Student: The target is a KTSC domain-containing protein from Spirosoma, possibly just one domain of it: MSVITEVAYQYIIDRLNTRSIRHDVHYFDSGAKMIDIWYNGHFYVIQMNSESIGFSEITEANPGFDTIPDESFYTSEKAQRHFESLLS

The starting antibody Fv, with VH and VL each numbered sequentially, is: VH: EVQLVESGGGLIQPGGSLRLSCSASEFDFSKSSMTWVRQAPGKGLEWVSIIFRNGDYNYADSVKGRFSISRDDSRNTLYLQMNSLRAEDTAVYYCARARFRYTPYGMTASIDIWGQGTMVTVSS VL: QSALTQPPSASGSPGQSVTISCTGTRSDIGRGNYVSWYQQHPGKAPKLIISEVNKRASGVPARFSGSKSGNRASLTVSGLQTEDEADYYCSSVDTHNMKVVFGTGTKVTVL

The predicted pose of the binder on its target:
């Protein structure tokens, strides 16, 4: 993962742990990571690779990973702001 | 009709390399996850590798470091570069389409379109 | 990377039922992961018959059904017909590493 993606990853994980929010992390041989998040009746997936950070809410109509993320960010700062908006 | 056609199989000596190709038609290849599955003669199915629509990938432990999966969406073609081949790599190699879905209750993968396979024989 | 365990063979007479087990670990079958089943006739490519534990693929007869409990999934073929003689494989995704796993395969013989 790029430095940008790694900074965002560490921020998000630390925040999830601090808030005791249920999450799982999945690792790929390509170096990508996915974070599954269960929060307030929503199921979110964050897809992270060397180039971007993608956010999706997974529903029957929007099954993750084989789809384009709902939103993609190319800076850690924007990804962190978006992540915090999901928690508010 | 939806088709997947593999090519590039053949006879090779141990330590050699081969590149398999798989041409796709009649579906949107760029929106699909693609996988290689192999079957040694008289044996069962063994998953080899997957490449997702976004270009991320995974390998079976038995081939990791030796095989490289790739895709060319402009040509609707899936590839498998096989290096440092061994006798145990002898198999029919199937190209296939995989569909992955998350739900809050589980993840599913189904392999719903299969090619006819191409034979790779690794023999001294 | 371990394969899912299936019995090597199963048999039944026409009209009877055959059940094929598929046993895995907590990380592949046991954690609510879905299971798929594939049928393969001699000399042919595999064909998806069941996805998501119990959902039949298009065109698959209702006599094929699937279930799961704990680390074990099952495929049942009721009303067995001669055309059901084939090899059957289960498959799931291991949640620890997001990798596909196949079962060892079961040869079904119609007597």
């Amino acid at each position: 993962m790029s430095v940008i993606t790694e900074v965002a990853y560490q921020y998000i994980i630390d925040r999830l742990n601090t808030r005791s929010i249920r999450h799982d992390v999945h690792y790929f041989d390509s170096g990508a990571k996915m974070i599954d998040i269960w929060y307030n009746g929503h199921f979110y997936v964050i897809q992270m690779n060397s180039e971007s950070i993608g956010f999706s809410e997974i529903t029957e109509a929007n099954p993750g990973f084989d789809t384009i993320p709902d939103e993609s960010f190319y800076t850690s700062e924007k990804a962190q702001r978006h992540f915090e908006s999901l928690l508010s | 009709e939806v088709q997947l056609v593999e090519s590039g199989g053949g006879l090779i000596q141990p330590g050699g390399s081969l590149r398999l190709s798989c041409s796709a038609s009649e579906f949107d290849f760029s929106k699909s996850s693609m996988t290689w599955v192999r079957q040694a003669p008289g044996k069962g199915l063994e998953w080899v590798s997957i490449i997702f629509r976004n270009g991320d990938y995974n390998y079976a432990d038995s081939v990791k470091g030796r095989f490289s999966i790739s895709r060319d969406d402009s040509r609707n073609t899936l590839y498998l570069q096989m290096n440092s081949l061994r006798a145990e790599d002898t198999a029919v190699y199937y190209c296939a389409r995989a569909r992955f879905r998350y739900t809050p209750y589980g993840m599913t993968a189904s392999i719903d379109i299969w090619g006819q396979g191409t034979m790779v024989t690794v023999s001294s | 990377q371990s394969a899912l365990t299936q019995p090597p063979s199963a048999s039944g007479s026409p009209g009877q039922s055959v059940t094929i087990s598929c046993t895995g670990t907590r990380s592949d079958i046991g954690r609510g992961n879905y299971v798929s089943w594939y049928q393969q006739h001699p000399g042919k490519a595999p064909k998806l018959i069941i996805s998501e534990v119990n959902k039949r693929a298009s065109g698959v007869p209702a006599r094929f059904s699937g279930s799961k409990s704990g680390n074990r999934a099952s495929l049942t073929v009721s009303g067995l017909q001669t055309e059901d003689e084939a090899d059957y494989y289960c498959s799931s995704v291991d949640t620890h590493n997001m990798k596909v796993v196949f079962g060892t395969g079961t040869k079904v013989t119609v007597l």

Tutor: All structures and binding changes here come from a model's prediction of each variant's interface, not from measurement.

Student: What does VH N54->F do in CDR-H2?

Tutor: Predicted affinity is about the same. The asparagine only grazes target Q47 and F65, while the phenylalanine rests against target T67. Elsewhere, VL K99 loses its salt bridge to target D29. The starting design remains the template, the best so far, on which each swap is made.

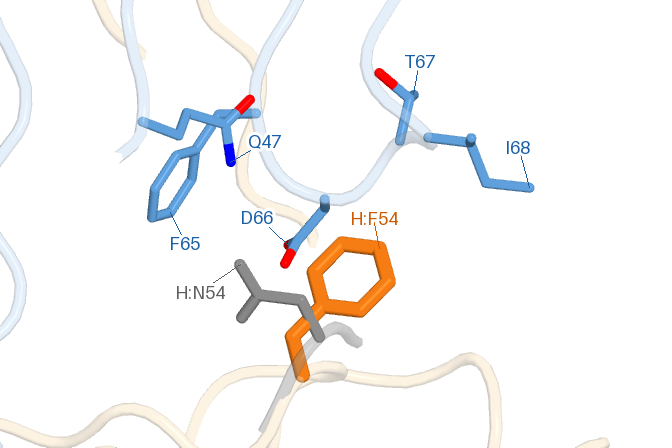
VH N54->F, with the old side chain gray, the new one orange, and target Q47, F65, D66, T67 and I68 blue. The close-ups each come from a single predicted structure, whose polar contacts are dashed; the text counts only contacts that most of the models share.

Student: And VH N58->S, in the same loop?

Tutor: Computed binding goes up, and this variant becomes the template. Serine keeps the hydrogen bond to the backbone of target D29 but gives up asparagine's contact with target F28. The VL K99 salt bridge also goes. Those losses don't explain a gain, though a smaller residue may fit more easily here.

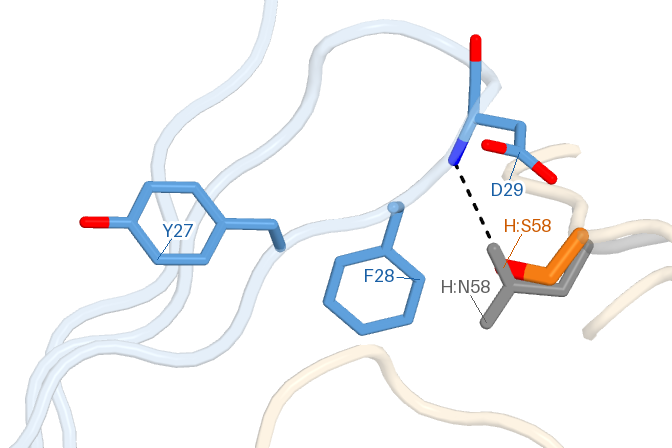
VH N58->S beside target Y27, F28 and D29.

Student: What about VH S58->Y?

Tutor: It is predicted to bind worse, so serine stays. Tyrosine reaches target F28 but drops the hydrogen bond to target D29. Its neighbors shift too: VH F52 trades target F65 for T67, and VH D56 leaves target A32. That suggests the large ring crowds the loop.

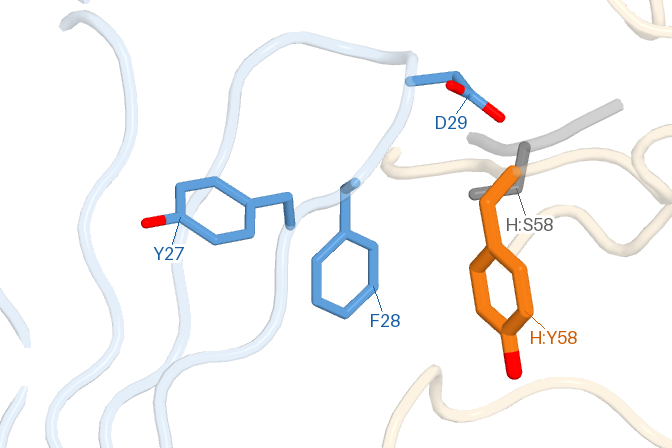
VH S58->Y beside target Y27, F28 and D29.

Student: How does VL T95->S fare in CDR-L3?

Tutor: The swap is computed to be favorable and joins the template. Both residues hydrogen-bond to target H26 through their own backbone. What is new is that VH M107 also settles against that histidine. Removing threonine's methyl group may let the two chains close around it more snugly.

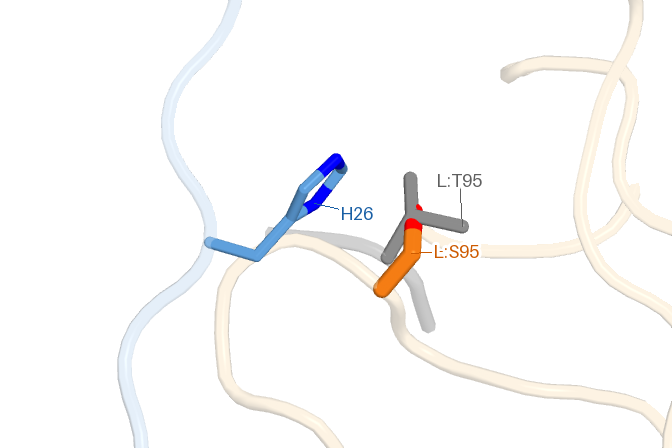
VL T95->S next to target H26.

Student: What happens with VH F52->A in CDR-H2?

Tutor: Predicted affinity is lower, and the template keeps phenylalanine. Its ring lies against target F28 and F65, whereas alanine makes no lasting contact. VH D56 also loses its packing against target S30. A methyl group is probably too short to cover this aromatic patch.

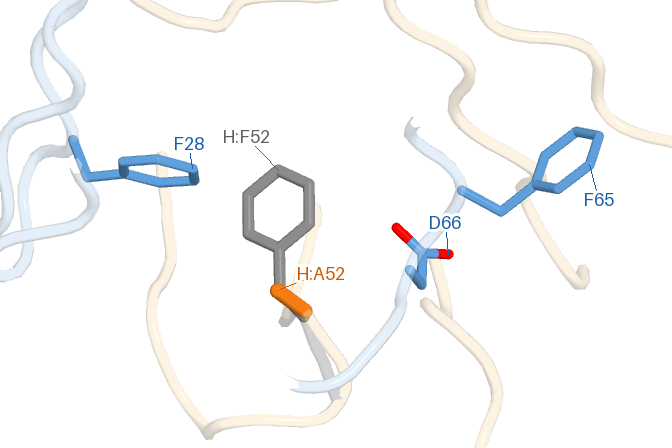
VH F52->A with target F28, F65 and D66.

Student: And VH Y57->A, further along that loop?

Tutor: Computed binding goes down, so tyrosine stays. The backbone hydrogen bonds to target D29 and S30 survive, but the packing against those residues disappears. VH S33 and R53 also lose hydrogen bonds to target D66, although the arginine gains a salt bridge there. The ring seems to support the pairing of the two backbones.

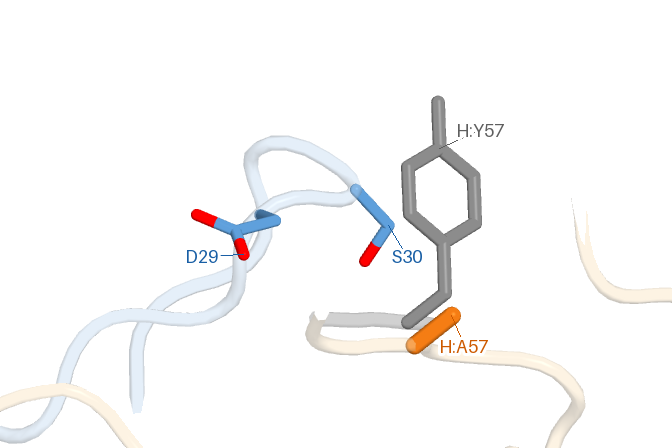
VH Y57->A with target D29 and S30.

Student: What does VL N97->F do in CDR-L3?

Tutor: Predicted affinity hardly moves, and the template is unchanged. Either residue only brushes target Y27, so the added hydrophobic surface finds little to cover. Some VH contacts around target D66 rearrange, with no evident net benefit.

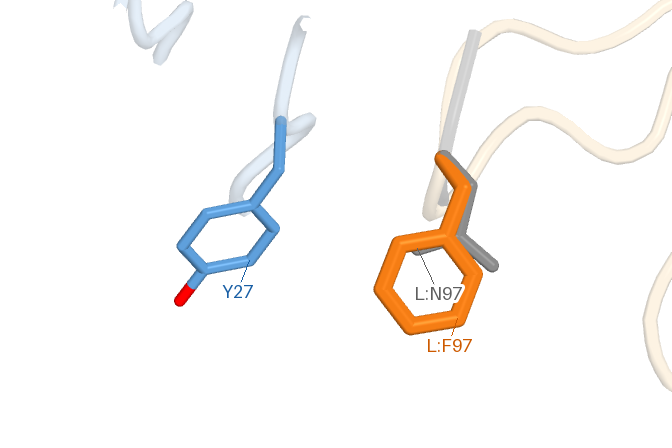
VL N97->F near target Y27.

Student: How about VH F100->K in CDR-H3?

Tutor: This variant is predicted to bind far worse and is dropped. Phenylalanine leans on target F65, and its backbone hydrogen-bonds to target D66. Lysine touches both, but that bond is gone. The losses spread: VH P104 loses its hydrogen bond to target W38, VH M107 leaves target H26, and VL M98 leaves target Y27. A flexible, charged side chain in a hydrophobic spot may unsettle the whole loop, even with an aspartate nearby.

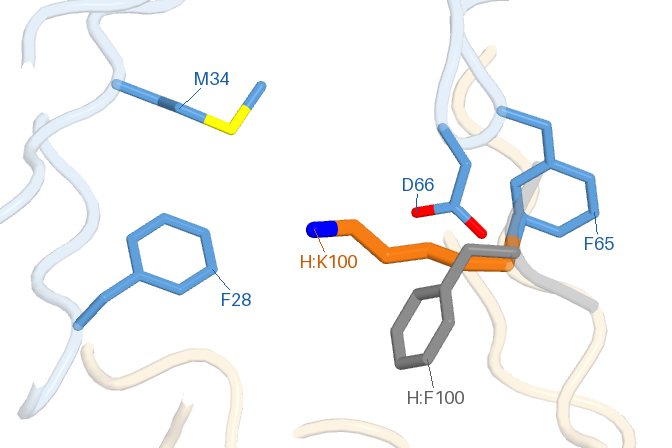
VH F100->K among target F28, M34, F65 and D66.

Student: What comes of VH Y57->R?

Tutor: It is computed to be strongly unfavorable, so the template keeps tyrosine. Like alanine, arginine preserves the backbone bonds but not the packing against target D29 and S30, and it forms no salt bridge with that aspartate. VH S58 also loses its hydrogen bond to target D29, which may be part of why this swap costs more than alanine. Both results point to a need for the ring.

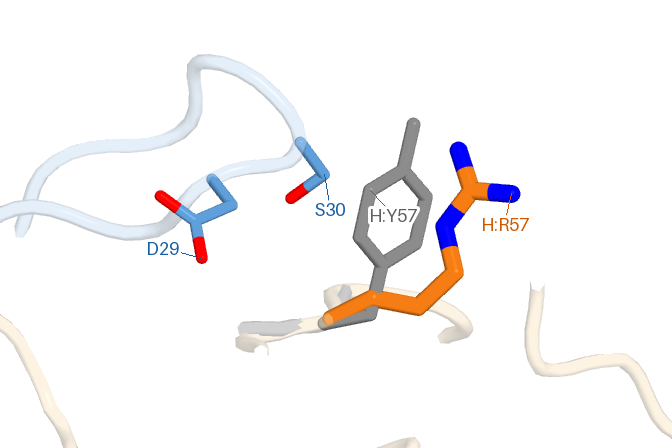
VH Y57->R with target D29 and S30.

Student: And VL H96->Y in CDR-L3?

Tutor: Computed binding stays level, and histidine is retained. Each residue lies against target Y27 and pairs with it backbone to backbone. Either ring appears to serve, and the hydrogen bond needs no side-chain atoms.

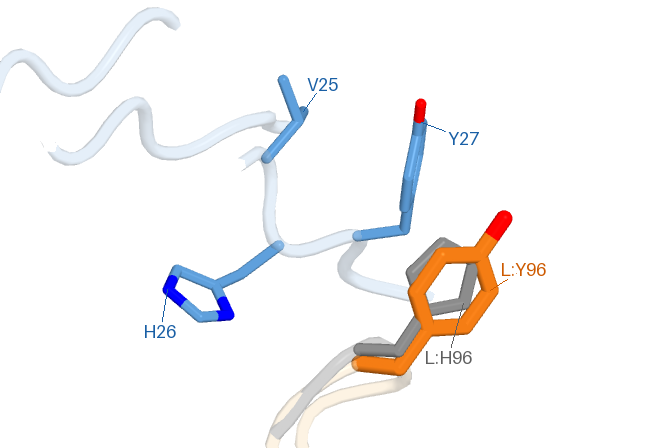
VL H96->Y alongside target V25, H26 and Y27.

Student: What about VH Y102->V in CDR-H3?

Tutor: Predicted affinity is higher, making this the new template. Tyrosine hydrogen-bonds to target H26 and D36 and touches target M34, D36, F43, V45, G64 and F65. Valine keeps only the hydrophobic M34, F43 and F65 from that set, but adds a backbone-to-backbone hydrogen bond with target F65.

Nearby, VH R53 exchanges its hydrogen bond and packing at target D66 for a salt bridge and reaches target I68. VH F52 meets target T67, and VH S33 loses its bond to target D66. Similar shifts appear in variants that don't improve, so the likelier explanation is that compact valine lets the backbones pair.

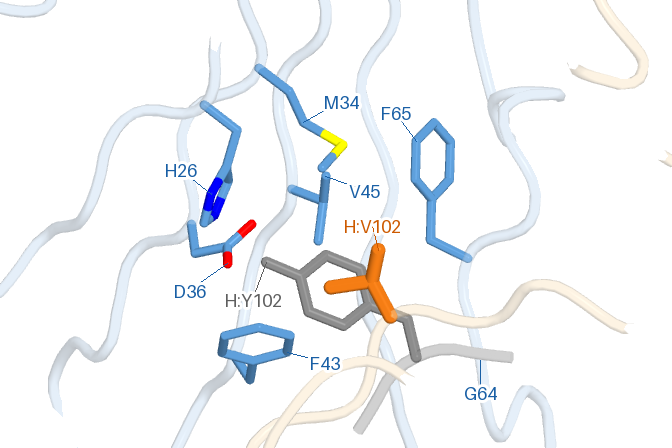
VH Y102->V among target H26, M34, D36, F43, V45, G64 and F65.

Student: What does VL R31->D do in CDR-L1?

Tutor: It is computed to be roughly neutral, so arginine stays. The salt bridge to target D24 is lost, and aspartate finds no stable partner. Since even reversing the charge is tolerated, that bridge probably contributes little, as is common when water competes for both charges.

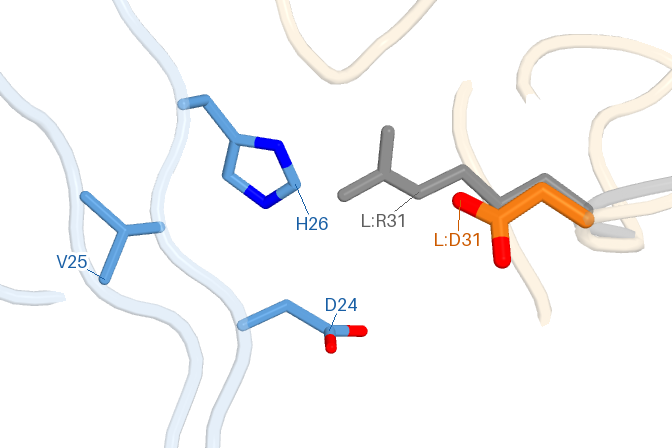
VL R31->D near target D24, V25 and H26.

Student: And VH P104->I in CDR-H3?

Tutor: The variant is predicted to bind about as well as the template, which keeps proline. Proline touches target F43, and its backbone hydrogen-bonds to target W38. Isoleucine loses that bond but spreads across target F43, I58, T59 and E60. The wider contact and the lost bond may cancel.

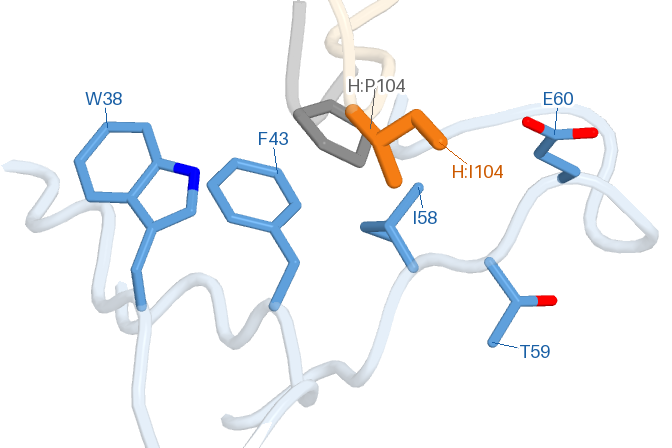
VH P104->I with target W38, F43, I58, T59 and E60.

Student: How does VH F52->Y fare?

Tutor: Predicted affinity is essentially unchanged, and phenylalanine stays. Both rings sit against target F28 and T67, and the hydroxyl adds no bond to the target. Together with the alanine result, this suggests that the ring's bulk is what counts.

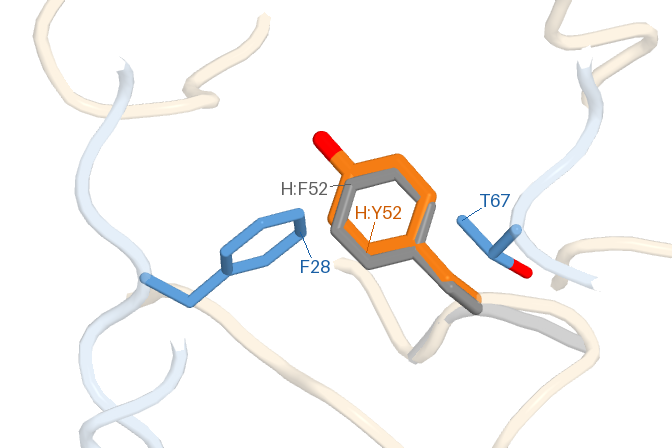
VH F52->Y with target F28 and T67.

Student: What about VH Y59->F in CDR-H2?

Tutor: Computed binding holds steady, so the swap is not carried forward. Phenylalanine loses tyrosine's packing against target D29 but keeps the backbone hydrogen bond to it. The hydroxyl looks dispensable.

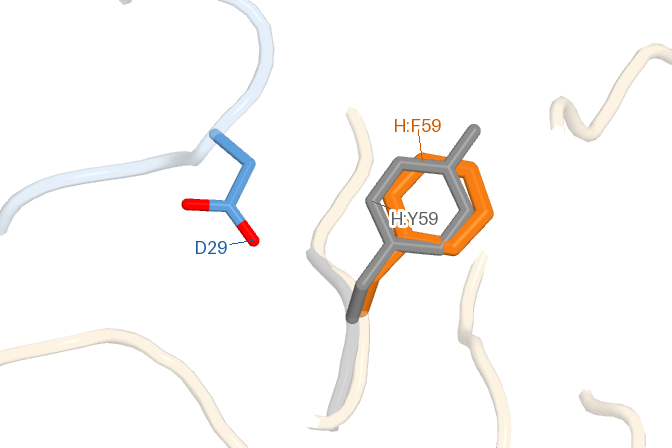
VH Y59->F next to target D29.

Student: And VL N97->D?

Tutor: There is no real change in predicted affinity, and asparagine remains. Aspartate also just skims target Y27. Elsewhere, VL R31 gains a salt bridge to target D36, and VH S58 loses its packing against target D29. With amide, aromatic and acidic side chains faring alike, the position seems peripheral.

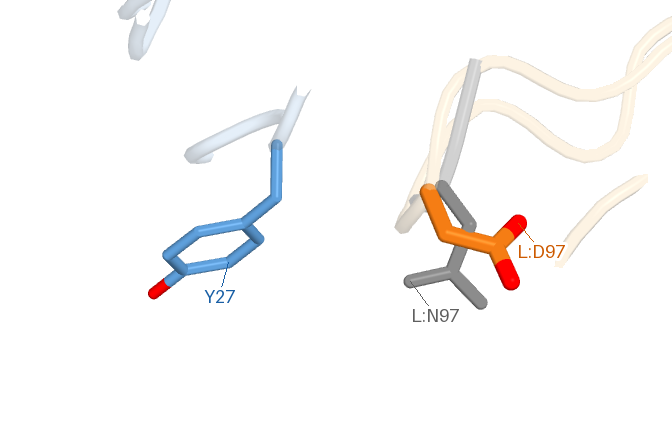
VL N97->D near target Y27.

Student: What happens with VH S58->A?

Tutor: It is predicted to bind about equally well, and the template keeps serine. Alanine loses the hydrogen bond to target D29 and scarcely reaches that residue, while VL M98 slips off target Y27. So serine's hydroxyl is probably not the source of its advantage. Small size fits the whole series better, since alanine matches serine while asparagine and tyrosine trail it.

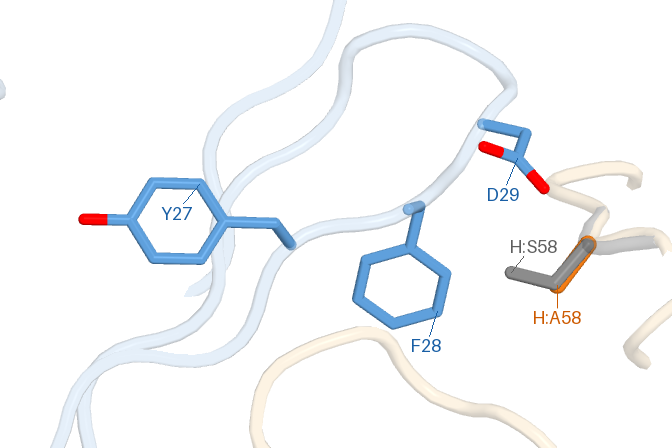
VH S58->A beside target Y27, F28 and D29.

Student: What does VL M98->Y do in CDR-L3?

Tutor: The swap is computed to be unfavorable, so methionine stays. It nestles among target H26, Y27, F28 and M34. Tyrosine keeps those contacts except target Y27, and VL H96 loses its packing there as well. New contacts from VH R53 to target D66 and VL R31 to target D36 don't make up the difference. Flexible methionine may follow this surface better than a rigid ring.

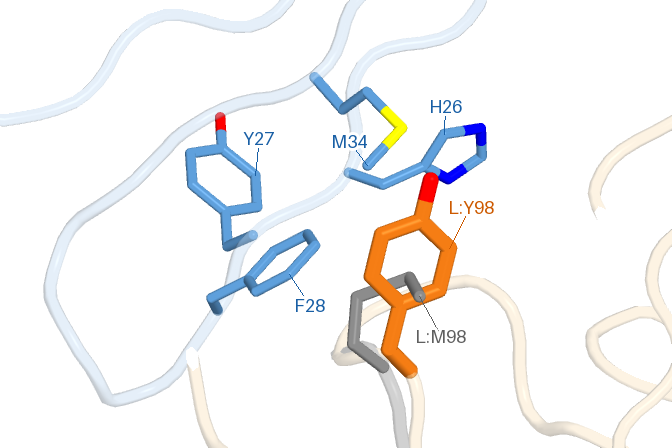
VL M98->Y among target H26, Y27, F28 and M34.

Student: Which design comes out best overall?

Tutor: The one carrying VH N58->S + VH Y102->V + VL T95->S. It is predicted to bind far better than the start, and its interface is modelled with confidence. Its sequence is: VH: EVQLVESGGGLIQPGGSLRLSCSASEFDFSKSSMTWVRQAPGKGLEWVSIIFRNGDYSYADSVKGRFSISRDDSRNTLYLQMNSLRAEDTAVYYCARARFRVTPYGMTASIDIWGQGTMVTVSS VL: QSALTQPPSASGSPGQSVTISCTGTRSDIGRGNYVSWYQQHPGKAPKLIISEVNKRASGVPARFSGSKSGNRASLTVSGLQTEDEADYYCSSVDSHNMKVVFGTGTKVTVL

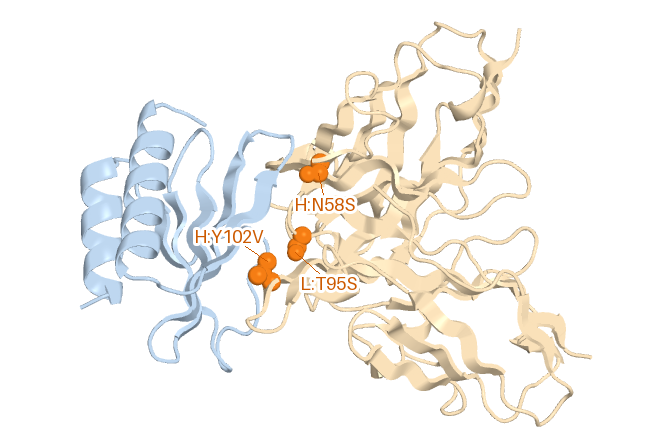
The final complex, with the target pale blue, the binder pale orange, and the side chains from VH N58->S + VH Y102->V + VL T95->S as orange spheres.

Student: So what does this target want from a binder?

Tutor: The predictions favor hydrophobic cover for target F28, M34, F43 and F65, together with backbone hydrogen bonds at target H26, Y27, D29, S30 and F65. That means an aromatic ring at VH 52, tyrosine at VH 57, phenylalanine at VH 100 and methionine at VL 98. Beside those anchors they favor compact residues: serine or alanine at VH 58, valine at VH 102 and serine at VL 95. Every swap that is kept makes a side chain smaller.

VH 54, 59 and 104 and VL 31, 96 and 97 tolerate the swaps tried, with no predicted gain. The changes to avoid, by these predictions, are stripping the rings from VH 52 or 57, putting tyrosine at VH 58 or VL 98, and above all replacing the ring at VH 57 or 100 with a long, positively charged side chain, however inviting the target's nearby aspartates look.